Researcher: A methionine sits on a target helix, just ahead of a glutamate and an acidic loop, offering a greasy surface among charged neighbours. It belongs to a DUF6673 domain-containing protein from Lachnospiraceae.

The target sequence is: MIINGVELEYDFFDLEKMKKHDEALVELQKANARIMESESDPYQKMTAQMECIERFFDILFGHGSGTAICGSNNVREHLTAFRELEEEKNRQLDECRQMAKAIAEAEVQHARKPAPAAGKLSVPAPELNRSYEDIVAGIAERAKDESAR

The starting minibinder, 69 residues long, is: SLNRGEHFLAQFEVFIPIAILLYEAKKSGPGRKRRLIARAQKILKDNRSKLTKVAVGILERKIAKSIAS

Predicted complex (target, then binder):
Amino acid sequence: MIINGVELEYDFFDLEKMKKHDEALVELQKANARIMESESDPYQKMTAQMECIERFFDILFGHGSGTAICGSNNVREHLTAFRELEEEKNRQLDECRQMAKAIAEAEVQHARKPAPAAGKLSVPAPELNRSYEDIVAGIAERAKDESAR
Amino acid sequence: SLNRGEHFLAQFEVFIPIAILLYEAKKSGPGRKRRLIARAQKILKDNRSKLTKVAVGILERKIAKSIAS
């Protein structure tokens, strides 16, 4: 994907990248709540929020990525960059839902094993109807249960 | 129907106008202060469904503090 002229790649359904994205988003939400609660003036708050969005990108894409992607002292550019990443996440989720639907339709028609190309989903098809965040939470709980064995 | 990222974007977009209004209200005489606070309350009301409970709570406290001062 291209965000503000920067070419980026992020597989939202790679298990390590799903975990990294969830952790980054949790930290962003915590930081935003602290900024909202603070007594700083609106200019200080906007500056802090832009820095948090930059840190969010640094977590996902490596040190320095936030300034490279968001690039300026422009609030709109920071929000646009975050929105474009969210749109890519939604595009990849829709792609997975379409693949799961195709697998289910093939199984009904053939009453046999699914087509090999369609059987690459790492997430069970019924769980794909949940939000991305709920899907990630479910994977984390299964991973914890397996580690405890 | 909003995911967690969409909630964050809505919170950021709603919070800044309210913060500016409350900041200006703090520097204003009683009449302008009331009008600015009323505009902040309307923005929160109109966007409440896009926000988390935590965000609504923070904004309600900020507005209440502005009224009391």

How do they meet?

Modeller: All structures here are computer models, and every effect on binding is predicted from them, not measured. The binder's first helix runs from target D22, past a hydrophobic patch around I53, L79 and F82, to P42. Its third helix lies against that methionine, target M36, and the nearby E37 and E39. Each mutant is compared with the parent sequence, meaning the best design so far.

Researcher: What does L9E+A55M do, with one swap in each of those helices?

Modeller: Computed binding goes down, so neither swap is kept. Binder L9 rests against target F82 and R83, while binder A55 only grazes target M36. The mutant cannot be placed reliably, leaving its contacts unknown. A charge beside the phenylalanine may be costly, but the swaps aren't separated.

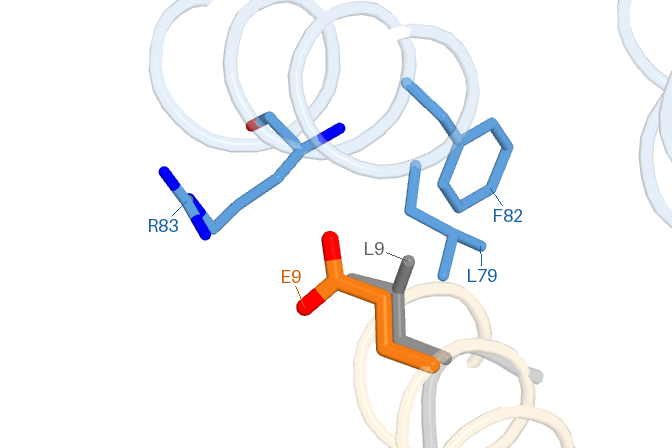
L9E beside target L79, F82 and R83, with the old side chain gray, the new one orange and target residues blue. These views use one predicted model apiece and draw its polar contacts as dashes; a bond that most other predictions lack is treated as absent in the text.

Researcher: And F15Q, in the first helix?

Modeller: Predicted binding is improved. The phenylalanine lies against target M36 and K45. Glutamine keeps M36, gives up K45 and hydrogen-bonds to target N32, so an amide may suit this partly polar spot. F15Q enters the parent sequence.

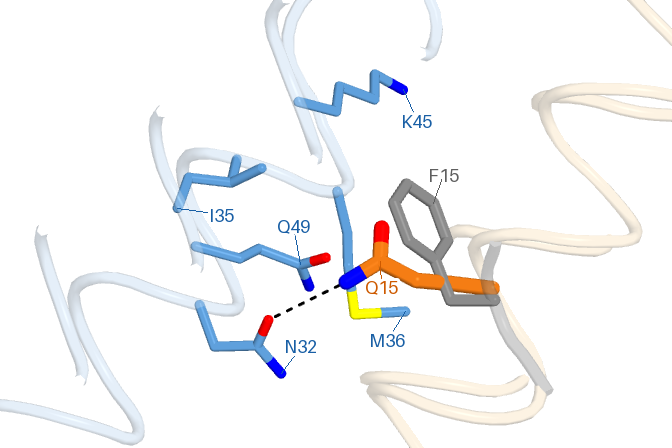
F15Q with target N32, I35, M36, K45 and Q49.

Researcher: What about F12M, a turn earlier?

Modeller: The modelled interface improves greatly, and F12M is carried forward. The ring touches target Q49, I53, V75 and L79, whereas methionine touches just Q49 and L79. Binder Q15 also loses its hydrogen bond to target N32. Lost contacts hardly explain a gain, but a flexible chain may fit where a rigid ring is crowded.

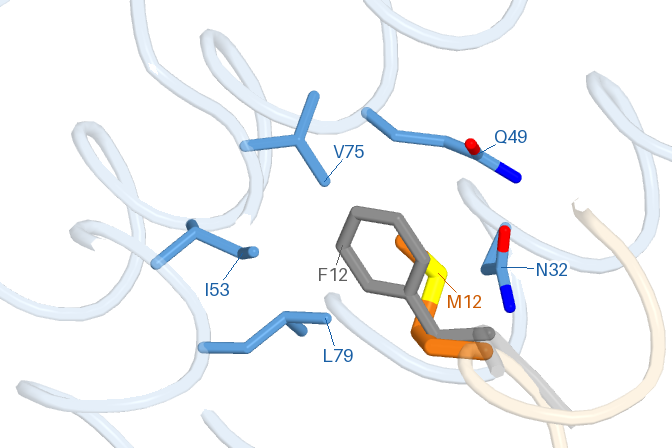
F12M among target N32, Q49, I53, V75 and L79.

Researcher: How does E13D fare next door?

Modeller: Predicted binding is reduced, so E13 stays. Glutamate forms a salt bridge with target R83, which aspartate scarcely reaches. The charge is the same, so the shorter side chain is the likely cause.

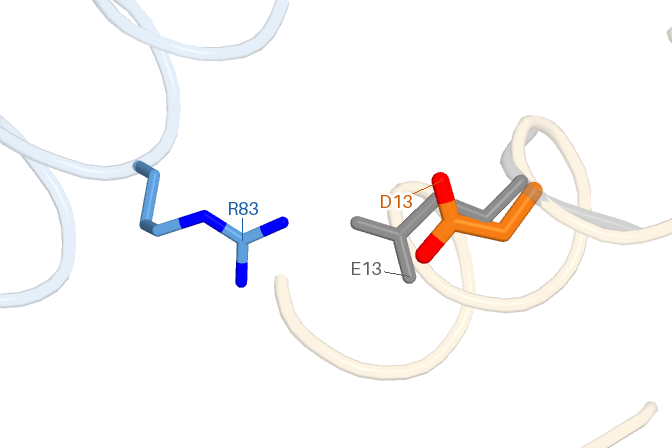
E13D opposite target R83.

Researcher: What if Q15F restores that ring, now that binder M12 is in place?

Modeller: Computed binding is essentially unchanged, and the parent sequence keeps Q15. Glutamine now hydrogen-bonds to target Q49 and touches M36, while phenylalanine lies against both and K45. Binder R4 loses a hydrogen bond to target Q29, and binder I20 leaves target P42. Glutamine's earlier advantage seems to depend on its neighbours.

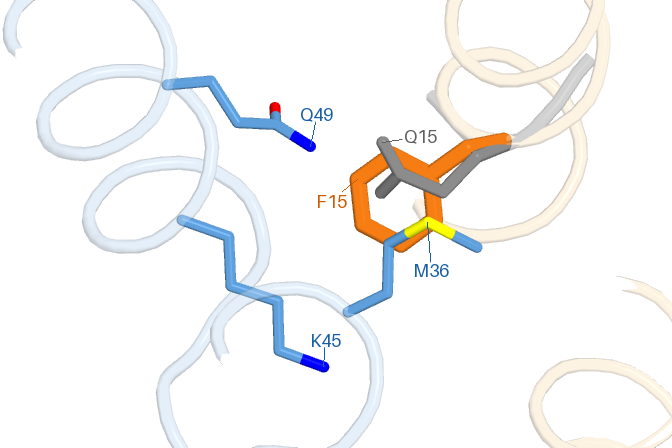
Q15F with target M36, K45 and Q49.

Researcher: What comes of R4H+M12T, both in the first helix?

Modeller: Computed binding goes down sharply, and both are dropped. Binder R4 makes a salt bridge with target D22, hydrogen-bonds to Q29 and lies along L25, V26 and E133. Histidine retains only L25. Threonine keeps methionine's partners and hydrogen-bonds to target Q49, while binder Q15 loses its own bond there. Losing arginine's reach and charge plausibly hurts, though either swap could contribute.

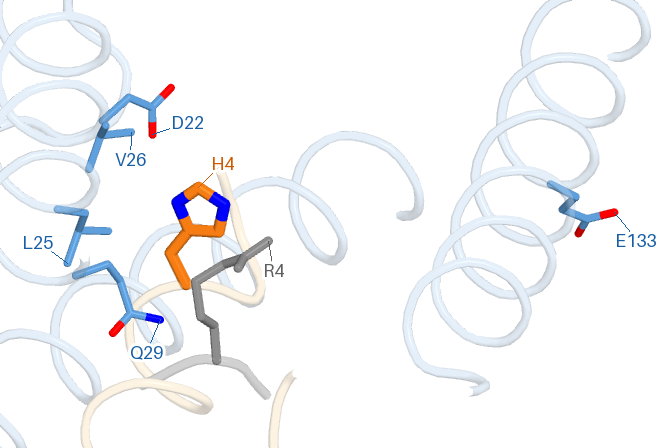
R4H with target D22, L25, V26, Q29 and E133.

Researcher: And G5L+Q11F, along the same helix?

Modeller: The modelled interface deteriorates badly. Leucine presses on target L25, F82 and E86, which glycine only skims, and phenylalanine trades a faint touch on target N32 for contact with M36. However, binder R4, I20 and I58 lose contacts, and binder E6 comes close to the like-charged target E86. The added bulk may shift the binder, and neither swap is kept.

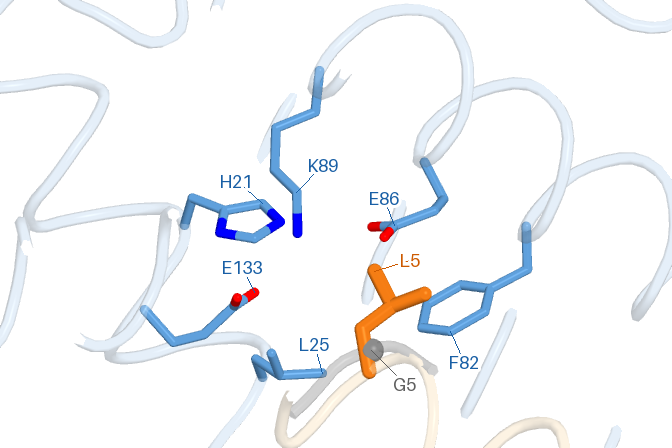
G5L amid target H21, L25, F82, E86, K89 and E133.

Researcher: R4Y+K65Y puts a tyrosine near each end of the chain. What happens?

Modeller: Predicted binding is greatly reduced, so the parent sequence stands. Binder Y4 still covers target L25, V26 and Q29, but lacks arginine's salt bridge to D22 and hydrogen bonds to Q29. Binder K65 pairs with target E39, whereas Y65 finds no lasting partner. Both swaps remove a positive charge facing an acid, a likely cost that can't be divided between them.

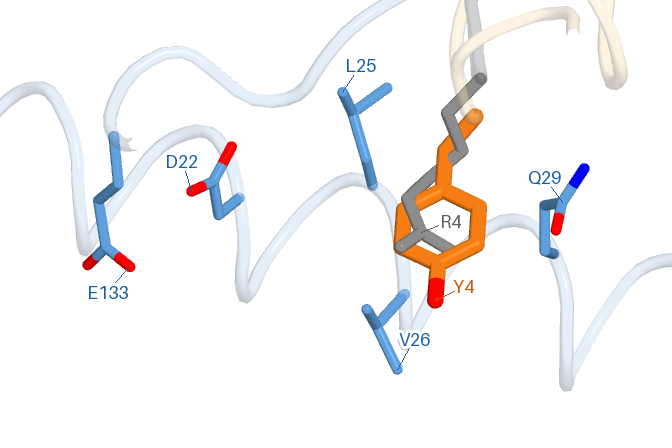
R4Y with target D22, L25, V26, Q29 and E133.

Researcher: How about N3T+I20L, in the opening loop and first helix?

Modeller: Computed binding goes up, and both join the parent sequence. Threonine, like asparagine, only brushes the target around E86 and K89. Leucine keeps isoleucine's contact with target P42 and adds Y43. Branching farther from the backbone may help it reach that ring, though its effect isn't isolated.

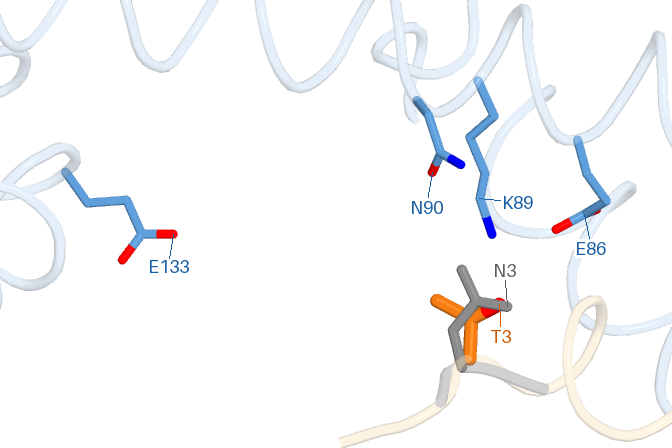
N3T near target E86, K89, N90 and E133.

Researcher: What do the aromatic swaps L9Y+M12F do?

Modeller: They send computed binding far down and are discarded. Tyrosine keeps leucine's contacts with target L79, F82 and R83, adding a hydrogen bond to R83. Phenylalanine again extends beyond methionine's partners to target I53 and V75, while binder Y23 loses target Y43. Extra contact evidently need not mean a better fit.

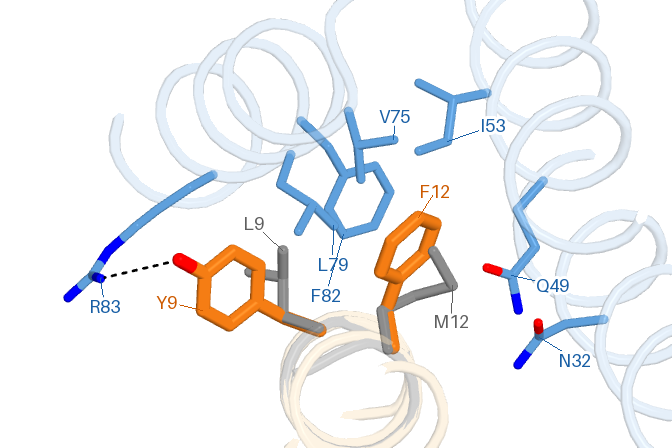
L9Y+M12F with target N32, Q49, I53, V75, L79, F82 and R83.

Researcher: And M12F alone?

Modeller: Predicted binding is again strongly reduced, so M12 stays. The ring adds target I53 and V75 to Q49 and L79, but binder L9 loses its hold on L79. This swap is damaging without the tyrosine, which supports the idea that a ring crowds this patch.

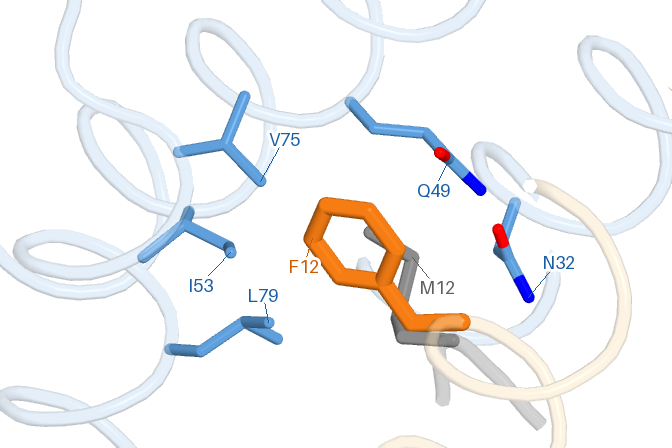
M12F among target N32, Q49, I53, V75 and L79.

Researcher: What about G5Y+I58Y, spanning the first and third helices?

Modeller: The modelled interface deteriorates severely, and neither is retained. Unlike glycine, binder Y5 hydrogen-bonds to target H21 and sits firmly against L25, F82 and E86. Binder I58 meets target A33, M36 and E37, but Y58 keeps only M36. Binder R4 also loses its salt bridge to target D22, and binder L20 leaves target P42. The large rings may keep the helices from seating properly.

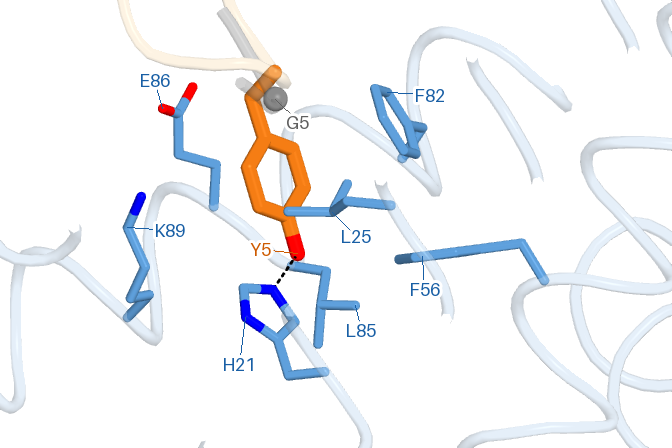
G5Y amid target H21, L25, F56, F82, L85, E86 and K89.

Researcher: And L59F+R61Y, both in the third helix?

Modeller: Computed binding drops steeply, so both are left behind. Binder position 59 touches target M36 with either side chain. Binder R61 forms a salt bridge with target E37, whereas tyrosine makes no stable contact, and binder Y23 slips off target Y43. The lost charge pair is a plausible cause, though phenylalanine's bulk may matter too.

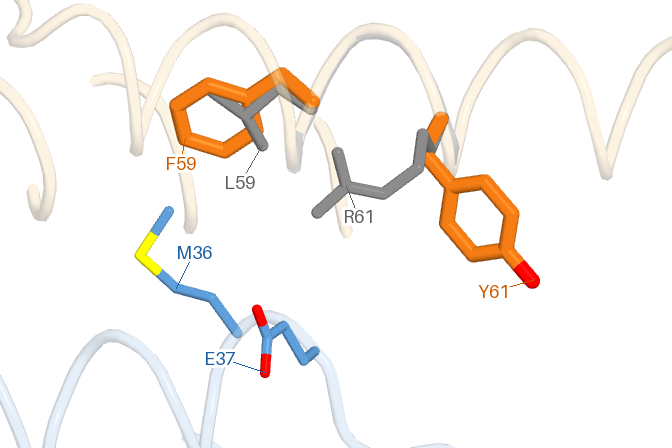
L59F+R61Y beside target M36 and E37.

Researcher: How does Q15F behave in the current parent sequence?

Modeller: Predicted binding stays about level, and Q15 remains. Both residues touch target M36, and the ring replaces a hydrogen bond to target Q49 with packing against K45 and Q49. These arrangements appear to be worth about the same here.

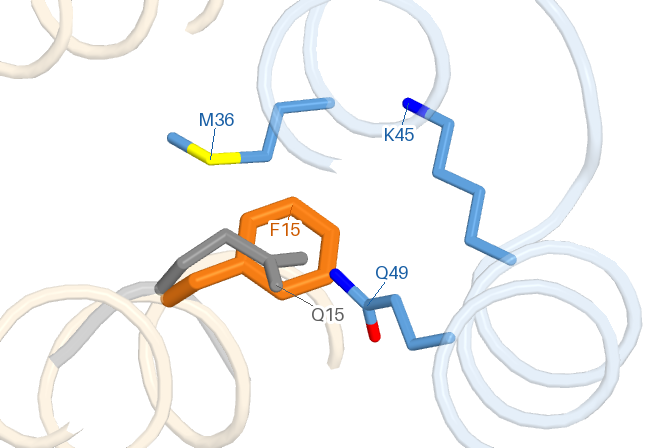
Q15F against target M36, K45 and Q49.

Researcher: What does I58W do in the third helix?

Modeller: Computed binding goes down a long way, and the swap is rejected. Tryptophan keeps target M36 and E37 but loses A33. Nearby, binder L59 comes off target M36, and binder R61 loses its salt bridge to target E37. That suggests the indole is too large and props the helix away.

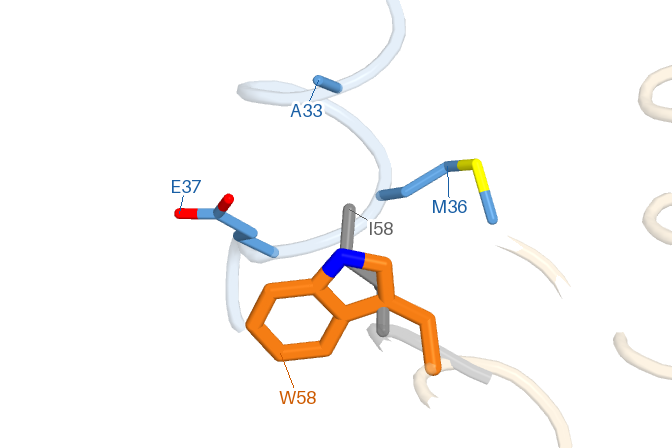
I58W with target A33, M36 and E37.

Researcher: And a smaller side chain there, I58V?

Modeller: Predicted binding is reduced, though less severely, so I58 stays. Valine also holds target M36 and E37 while missing A33, and the distant salt bridge from binder R4 to target D22 disappears. Isoleucine seems long enough to fill this space without disturbing its neighbours.

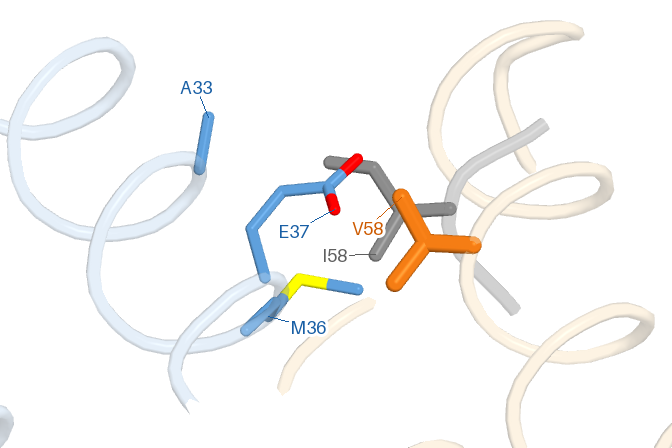
I58V with target A33, M36 and E37.

Researcher: Back in the first helix, what about E6L?

Modeller: The modelled interface deteriorates sharply, and E6 is retained. Glutamate only grazes target E86 and N90, and leucine just grazes N90. These contacts don't explain so large a loss.

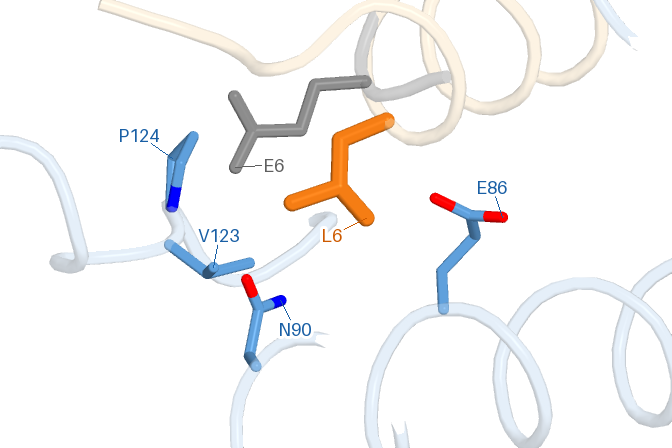
E6L near target E86, N90, V123 and P124, with the old binder overlaid on the new pose.

Researcher: How does F8H fare in that helix?

Modeller: Predicted binding is heavily reduced, so F8 stays. Phenylalanine nestles among target L28, N32, I53 and F82, while histidine lies against L25 and Q29 instead. Binder M12 picks up target L28 and N32, but binder R4 loses target L25 and V26. A smaller, more polar ring probably suits this mostly hydrophobic pocket poorly.

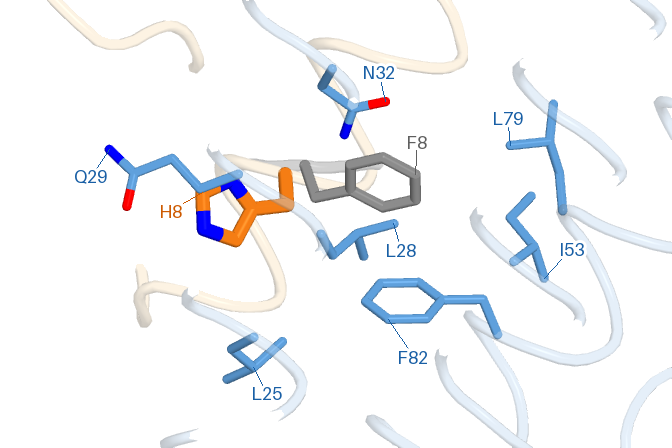
F8H among target L25, L28, Q29, N32, I53, L79 and F82.

Researcher: And Q11N+Y23H, farther along it?

Modeller: The modelled interface improves, and both swaps are kept. Binder position 11 stays marginal, brushing target N32 and M36 instead of Q29 and N32. Binder Y23 covers target D41, P42 and Y43, while histidine keeps only P42. Elsewhere, binder M12 gains target I53, and binder E13 replaces L9 against target L79. Resettling of the helix may explain the gain, but neither swap can take sole credit.

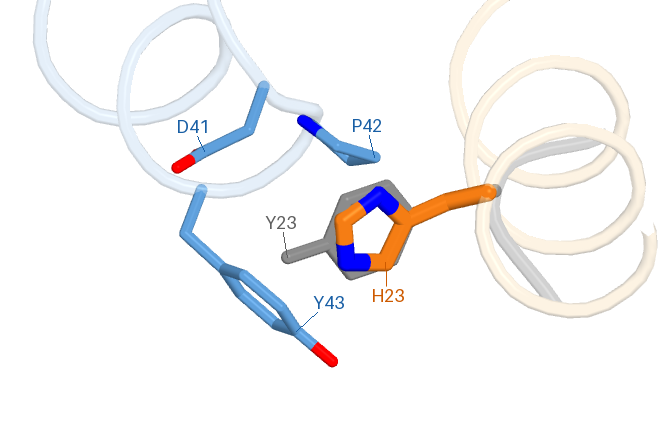
Y23H beside target D41, P42 and Y43.

Researcher: Which design comes out best overall?

Modeller: The one carrying N3T+Q11N+F12M+Q15 in place of F15, together with I20L+Y23H. Its predicted binding is greatly improved over the start, and its interface is modelled with confidence.

Its sequence is: SLTRGEHFLANMEVQIPIALLLHEAKKSGPGRKRRLIARAQKILKDNRSKLTKVAVGILERKIAKSIAS

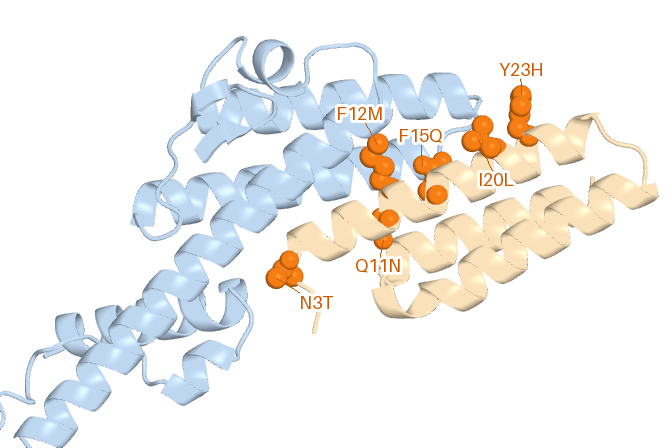
The whole final complex, with the target pale blue, the binder pale orange and side chains that differ from the start as orange spheres.

Researcher: So what does this target want from a binder?

Modeller: The predictions favor a closely fitted hydrophobic centre on the binder's first helix: aromatic F8 against target L28, I53 and F82, leucine at 9 beside it, and flexible methionine at 12. In the third helix, they favor isoleucine at 58 against target A33 and M36. With M12 present, binder position 15 accepts glutamine or phenylalanine. Binder L20 and H23 cover target P42, though each is favored only as part of a paired swap.

Around that centre, they favor long, charged side chains: binder R4, E13, R61 and K65 facing target D22, R83, E37 and E39 respectively. Binder K62 also pairs with E39 but is never varied, and binder E6 is preferred for reasons the contacts don't reveal.

They disfavor phenylalanine at binder position 12, histidine at 8, a shorter acid at 13, and tryptophan or valine at 58. Judging from paired swaps, bulk at 5 and the removal of salt-bridging charges are also best avoided, even when the mutant gains contacts elsewhere.